Changing a nanobody against YajD, round by round

The target is the putative HNH nuclease YajD from Bacilli, possibly a single domain of it: MPMMKICKCGKIIPIDKRRCSYCDKENPEKYNNKIRHERYDKLRRNKQSKSFYNSKAWRMTRVSALSRDNYLCVHCLLDGHILPAEEVDHIIPIKVDWGKRLSLDNLQSLCFKCHRVKTRADKLKYKELQV

The starting binder is a nanobody, numbered sequentially along its chain: QVQLVESGGGSVQAGGSLRLSCAASGQITENFVFGWFRQAPGKEREGVAALFAKNGAAYYADSVKGRFTVSLDNAKNTVYLQMNSLKPEDTALYYCAAFDIEKSGGKYYIISNYWGQGTQVTVSA

Predicted structure:
Amino acid sequence: MPMMKICKCGKIIPIDKRRCSYCDKENPEKYNNKIRHERYDKLRRNKQSKSFYNSKAWRMTRVSALSRDNYLCVHCLLDGHILPAEEVDHIIPIKVDWGKRLSLDNLQSLCFKCHRVKTRADKLKYKELQV
Amino acid sequence: QVQLVESGGGSVQAGGSLRLSCAASGQITENFVFGWFRQAPGKEREGVAALFAKNGAAYYADSVKGRFTVSLDNAKNTVYLQMNSLKPEDTALYYCAAFDIEKSGGKYYIISNYWGQGTQVTVSA
């Protein structure tokens, strides 16, 4: 019987080892640091989003989008229905393209239902929004 | 009362252009929203474009963005749909619609809606 197995990196190692010496040396600290950095970056992006939505620049831009859209849900309008808007939605989400966060042509006024539908569709479309 | 009459439909080869017209008669106010809708055989009706009379803001279905343009000539009470770069999948019966809306108590209500009889658009490969 072979006394060998395959490491997670693909190298052949003795069966009594958990990992090859390369993976053992390189991965414990490096892997933990990567997870720590990824968690920190996610928290920073969430804080940035919260700060943005509380900003004066956003509040003024939101009113401009609503006024342009006559306070109506534009998705309902294209379905032949007249319903009031309740949210202003980023067509391309701010987590996907931060630079378009205040661009009126990247904004649309939506009712609550259409906003939920669009948000779910975005999570399927964009890798940045997947948990 | 408002009556809507569409015209400008017809047959065209893929890549061609057509301009649909929707002549509105009766009292049109700035509170009107105009729309173009289409229905292909065996499919549900879908919205194509919409236009607010008040400020001229226009909206388009994703399938026609960049190819179709909706506009309003207030002097003629006529809504147009310019259709460029036509594709076989644009083949449908095209309807003009008008929605008379009113804001009351912070909400919008449809007072009346009006529909044309439709005009056929056929796009050959």

Nothing here has been tested in a laboratory; every structure and outcome is a model's prediction.

1. Is the I111T variant worth synthesizing if you want tighter binding? Yes, it is predicted to bind better, and it becomes the incumbent, the design to beat. Neither isoleucine nor threonine at this CDR3 position keeps a lasting hold on the target, so the contacts do not explain the gain.

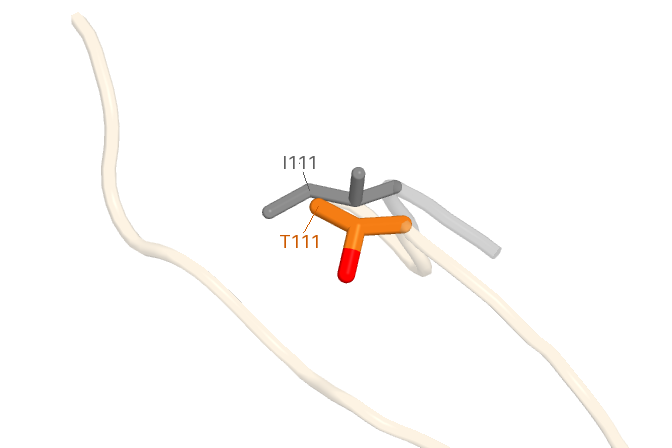
I111T, with the old side chain gray and the new one orange; target residues, blue in the close-ups, are too distant to appear here. In every panel, a dashed line is a polar contact in that particular model; only those that persist from model to model count as bonds in the text.

2. Is F52Y predicted to strengthen or weaken binding? To weaken it greatly, so the incumbent stays. In CDR2, the binder's F52 rests against the target's D69, N70, L72 and L77, whereas the tyrosine variant finds no reliable binding position. Tyrosine adds only a hydroxyl, which suggests that this site has little tolerance for extra bulk or polarity.

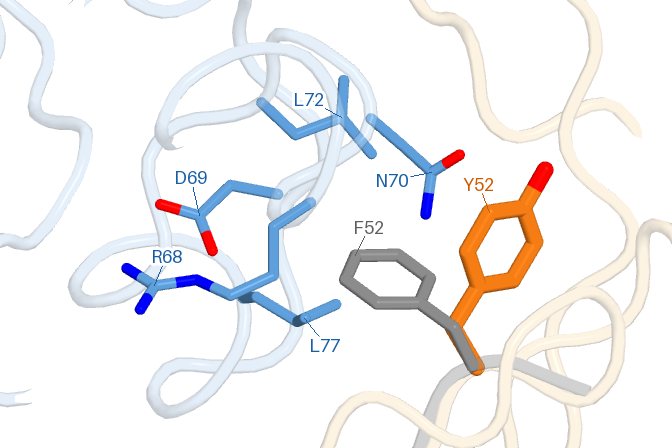
F52Y overlaid on the earlier pose, near target R68, D69, N70, L72 and L77.

3. What would you expect from Y59N? Expect much weaker binding; the change is dropped. Y59, also in CDR2, hydrogen-bonds to the target's D69 and lies against D69, V74 and L78. Asparagine can form hydrogen bonds too, but it is shorter and offers little nonpolar surface, and the model cannot place this variant with confidence.

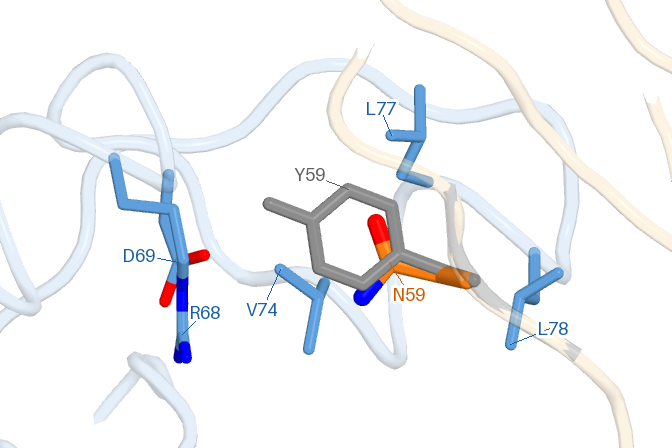
Y59N overlaid on the earlier pose, near target R68, D69, V74, L77 and L78.

4. Would Y59W be worth making for tighter binding? No, it is predicted to bind far worse and is set aside. Tyrosine's contacts with the target's D69, V74 and L78 give way to an uncertain complex. Tryptophan is aromatic but larger and differently shaped, so a ring alone is apparently not enough.

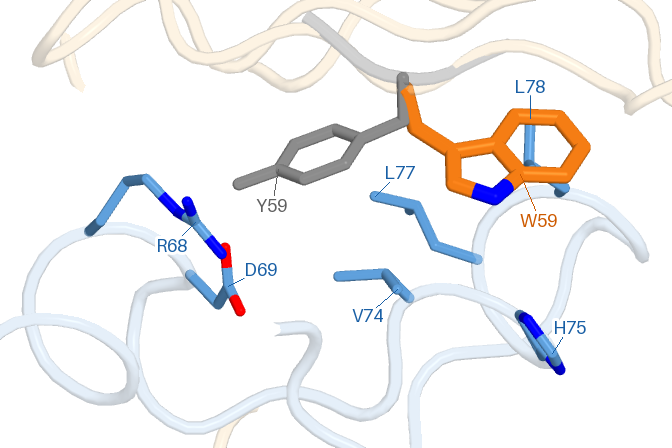
Y59W overlaid on the earlier pose, near target R68, D69, V74, H75, L77 and L78.

5. Does Y59T strengthen or weaken predicted binding? Neither; it stays about the same, and the incumbent holds. Threonine loses the target's D69 but still meets V74 and L78, while the binder's A57 gains contact with target R68. The D69 hydrogen bond therefore seems dispensable. Threonine's methyl group may preserve a nonpolar fit that asparagine cannot supply and tryptophan is too large for.

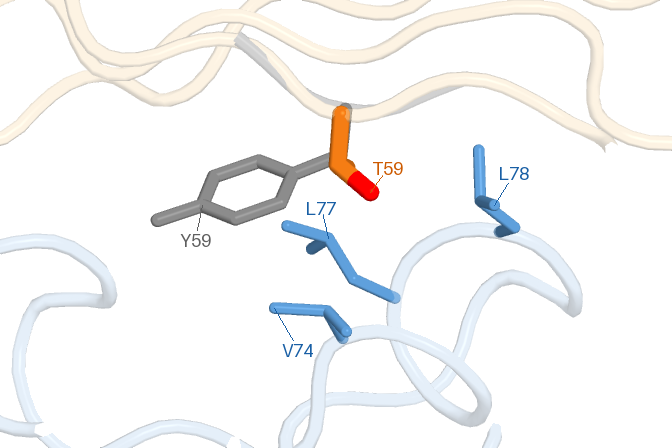
Y59T with the old binder overlaid on the new pose, near target V74, L77 and L78.

6. What should happen if I101V is applied? Expect weaker binding, so isoleucine is retained. In CDR3, I101 sits against the target's I82, while valine, a carbon smaller, only grazes L72 and I82. The binder's Y59 also loses target L78. In this design, the shorter side chain probably leaves the hydrophobic contact too loose.

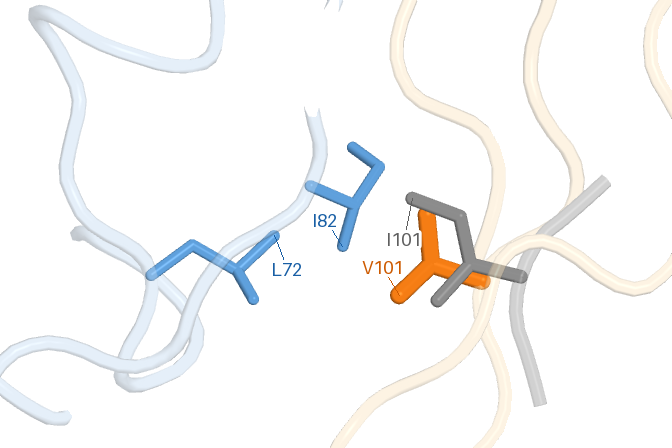
I101V beside target L72 and I82.

7. Is A50L a variant to synthesize for a firmer hold? No, predicted binding is worse, and it is not kept. In CDR2, alanine touches the target's L77; leucine reaches L78 as well, and the binder's N55, A57 and Y59 gain contacts with target R68. However, binder F37 loses target G80, F52 loses L72, and Y59 loses L78. The added bulk seems to shift the interface at a net cost.

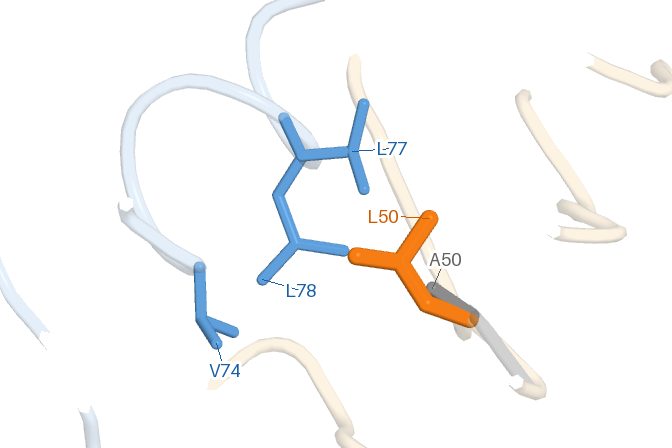
A50L with the old binder overlaid on the new pose, near target V74, L77 and L78.

8. Which way is Y59R predicted to move binding? Sharply down, leaving the incumbent in place. Arginine could in principle pair with the target's D69, tyrosine's hydrogen-bond partner, but no dependable pose emerges. A long, charged side chain may be a poor match for the nonpolar V74 and L78, where both tyrosine and threonine can rest.

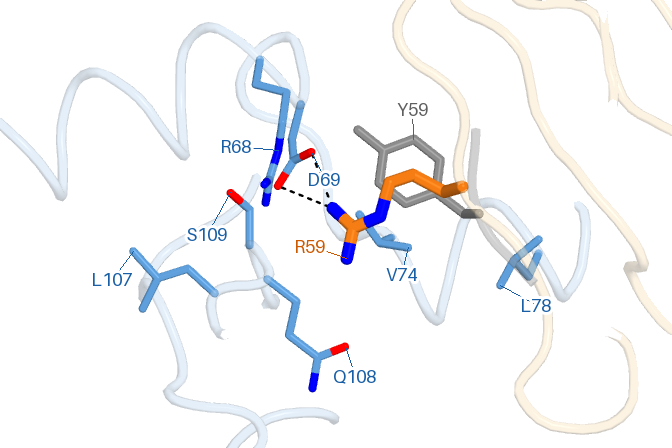
Y59R among target R68, D69, V74, L78, L107, Q108 and S109.

9. What would you expect of F52R against this target? Expect a large loss of binding; phenylalanine stays. Its contacts with the target's D69, N70, L72 and L77 have no clear successors, because the variant's placement is uncertain. The nearby acidic D69 does not appear to make up for putting a charge beside the leucines.

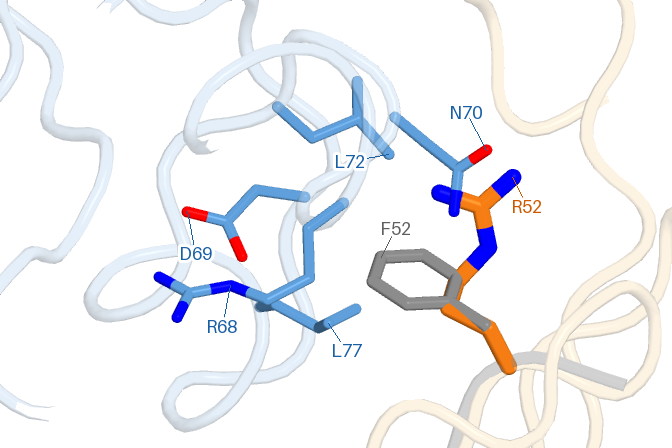
F52R overlaid on the earlier pose, near target R68, D69, N70, L72 and L77.

10. Does F52K merit synthesis if tighter binding is the goal? No, it is computed to bind far worse and is discarded. Again, no convincing complex forms. Lysine's flexible chain and charged tip presumably cannot replace a flat, nonpolar ring against the target's L72 and L77.

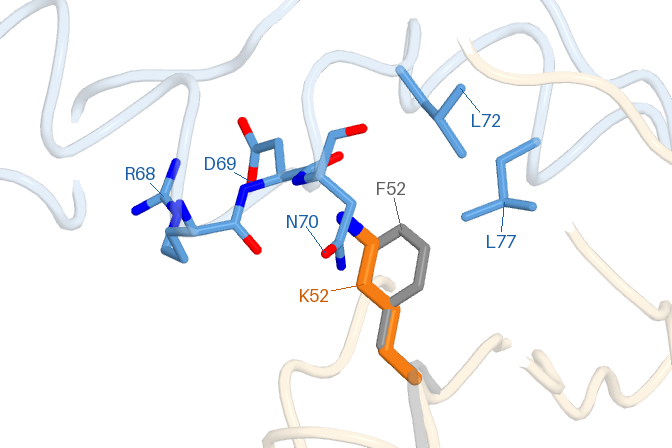
F52K overlaid on the earlier pose, near target R68, D69, N70, L72 and L77.

11. Is I110N predicted to tighten or loosen binding? To tighten it, and the change joins I111T in a new incumbent. Both residues at this CDR3 position touch the target's I82, so the differences lie elsewhere. The binder's K54 gains a hydrogen bond to target N70, A57 meets R68, and Y59 hydrogen-bonds to R68. Meanwhile, Y59 loses its packing against D69 and L78, and binder Y108 leaves target L72. The benefit may come from this resettling toward R68 and N70.

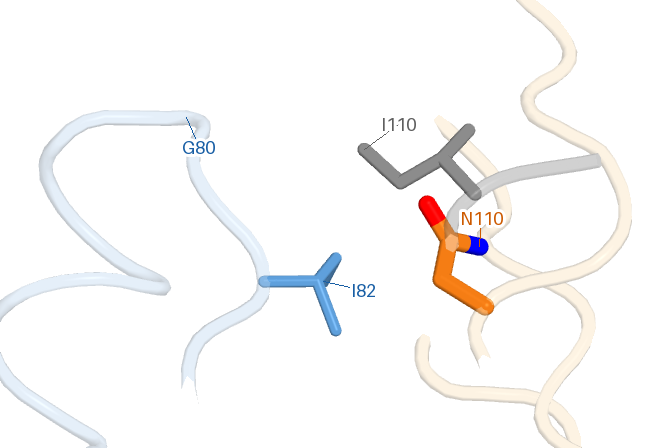
I110N beside target G80 and I82.

12. What do you anticipate from F52N? Expect much weaker binding, so the incumbent stands. Phenylalanine now lies against the target's D69, N70, V74 and L77; asparagine trades all that for a hydrogen bond to the R68 backbone. The binder's K54 loses its bond to target N70, while Y59 moves its R68 bond to the backbone and regains packing on D69. A polar link seems poor compensation for the ring's broad contact.

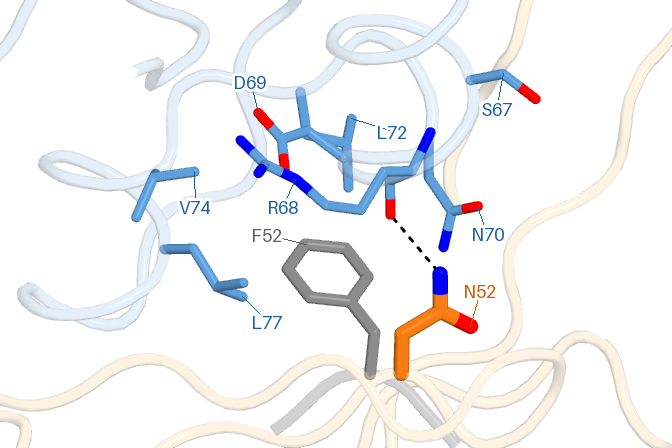
F52N among target S67, R68, D69, N70, L72, V74 and L77.

13. Is I101V worth synthesizing on the current incumbent? Probably not; predicted binding is about unchanged, and isoleucine remains. This time, both side chains sit against the target's L72 and I82. The same change carries a cost in round 6, before I110N, which suggests that the reach needed here depends on the surrounding loop.

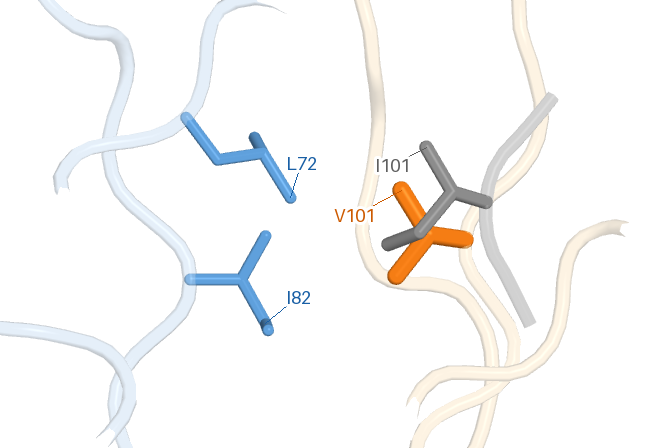
I101V in the design carrying I110N, beside target L72 and I82.

14. Does the model have N55Q strengthening or weakening binding? Neither, so it is not adopted. In CDR2, asparagine hydrogen-bonds to the backbone of the target's R68, whereas the longer glutamine simply leans on that residue. The binder's K54 also loses its bond to target N70, and I101 loses I82. These particular contacts appear to be expendable.

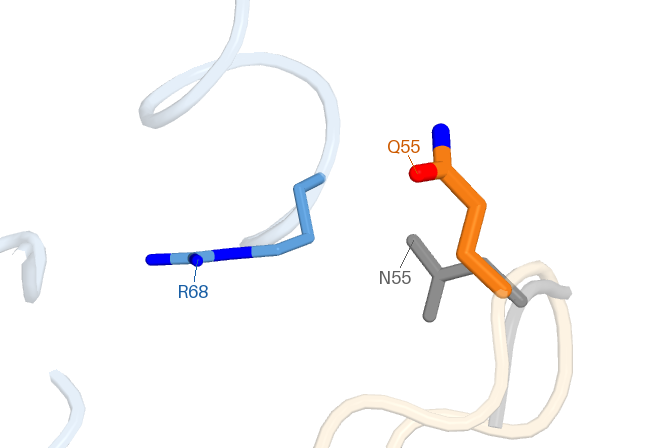
N55Q beside target R68.

15. What would follow from F99L? Expect weaker binding; the incumbent is unchanged. The ring of F99, in CDR3, presses against the target's L77 and I82, but leucine merely brushes L77, G80 and I82. The binder's Y108 regains target L72 without making up the loss. Being hydrophobic seems insufficient here without the size to span the patch.

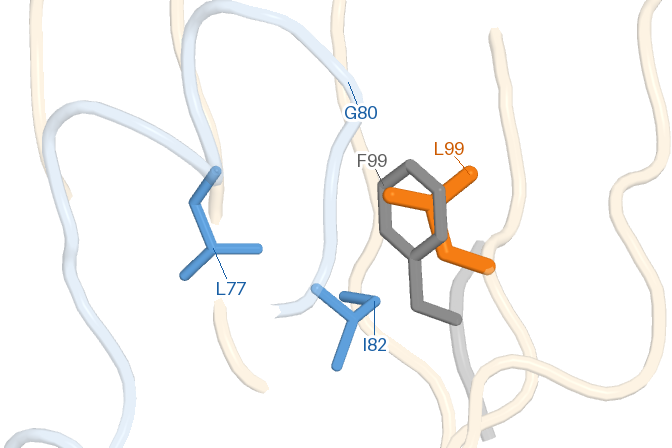
F99L beside target L77, G80 and I82.

16. Would you synthesize K54T for tighter binding? Probably not; computed binding is much the same, and lysine stays. From CDR2, K54 hydrogen-bonds to the target's N70 and the backbone of S67, while threonine hardly reaches N70. Such bonds may add little because water can satisfy the same groups. That also cautions against crediting K54 alone for round 11.

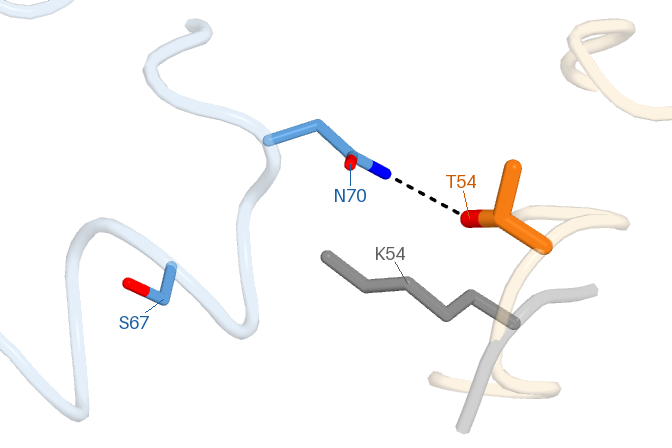
K54T beside target S67 and N70.

17. Is F52H predicted to help or hurt binding? To hurt it severely, so it is left behind. Histidine keeps a flat ring, but a smaller and more polar one, and phenylalanine's fit against the target's D69, N70, V74 and L77 yields to an unsettled pose. Every replacement tried here introduces a polar or charged group, pointing to a need for nonpolar surface.

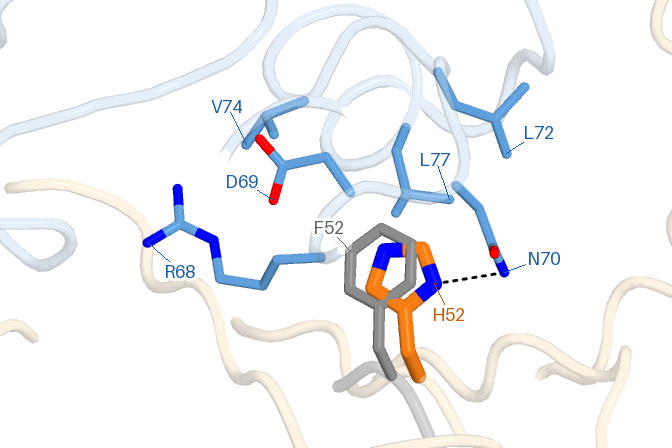
F52H overlaid on the earlier pose, near target R68, D69, N70, L72, V74 and L77.

18. What would you expect if S112Y were applied? Expect stronger binding; this variant becomes the incumbent. Serine at this CDR3 position has no persistent target contact, whereas tyrosine lies against the target's L77 and G80 and hydrogen-bonds to the L77 backbone. Nearby, binder F99 gains target L72, I101 moves from I82 to N70, S104 meets I82, and Y108 leaves N70 and Y71. The gain plausibly comes from a long side chain that both covers nonpolar surface and reaches a backbone partner.

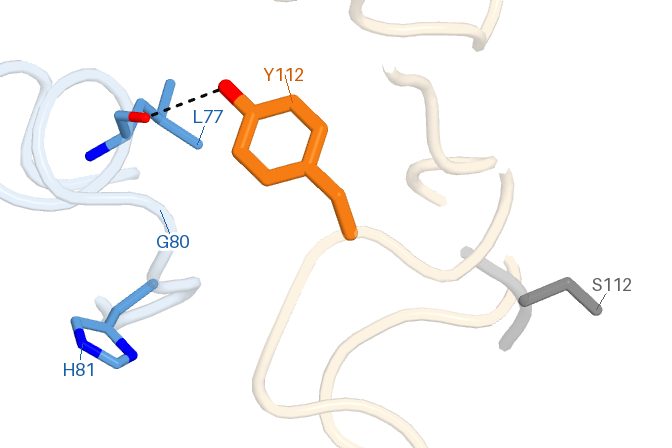
S112Y with the old binder overlaid on the new pose, near target L77, G80 and H81.

The best design overall carries I110N, I111T and S112Y, and is predicted to bind far better than the start, with a confidently modelled interface: QVQLVESGGGSVQAGGSLRLSCAASGQITENFVFGWFRQAPGKEREGVAALFAKNGAAYYADSVKGRFTVSLDNAKNTVYLQMNSLKPEDTALYYCAAFDIEKSGGKYYNTYNYWGQGTQVTVSA

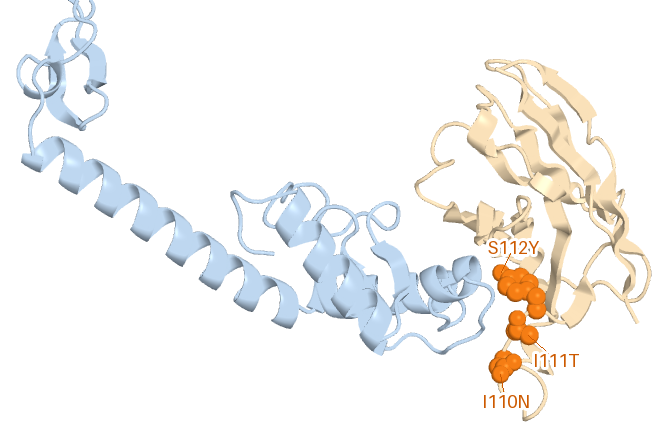
The whole final complex, with the target pale blue, the binder pale orange and the changed side chains as orange spheres.

So what does YajD want from a binder? The predictions favor aromatic side chains gathered around the target's L77. On the binder, that means phenylalanine at 52 against D69, N70 and L77, phenylalanine at 99 across L72, L77 and I82, and tyrosine at 112 against L77 and G80. Tyrosine at 59 suits the target's V74 and L78 while bonding to R68 and D69, though threonine does about as well. In the framework, binder F37 meets target G80 and G47 pairs backbones with L78, but neither is tested by a change.

The predictions also favor asparagine at 110 and threonine at 111 over isoleucine, possibly through effects on the loop, and isoleucine as the safer choice at 101. The polar contacts of binder positions 54 and 55 look negotiable. They argue against polar or charged groups at 52, against asparagine, tryptophan or arginine at 59, and against leucine in place of either the small A50 or the large F99.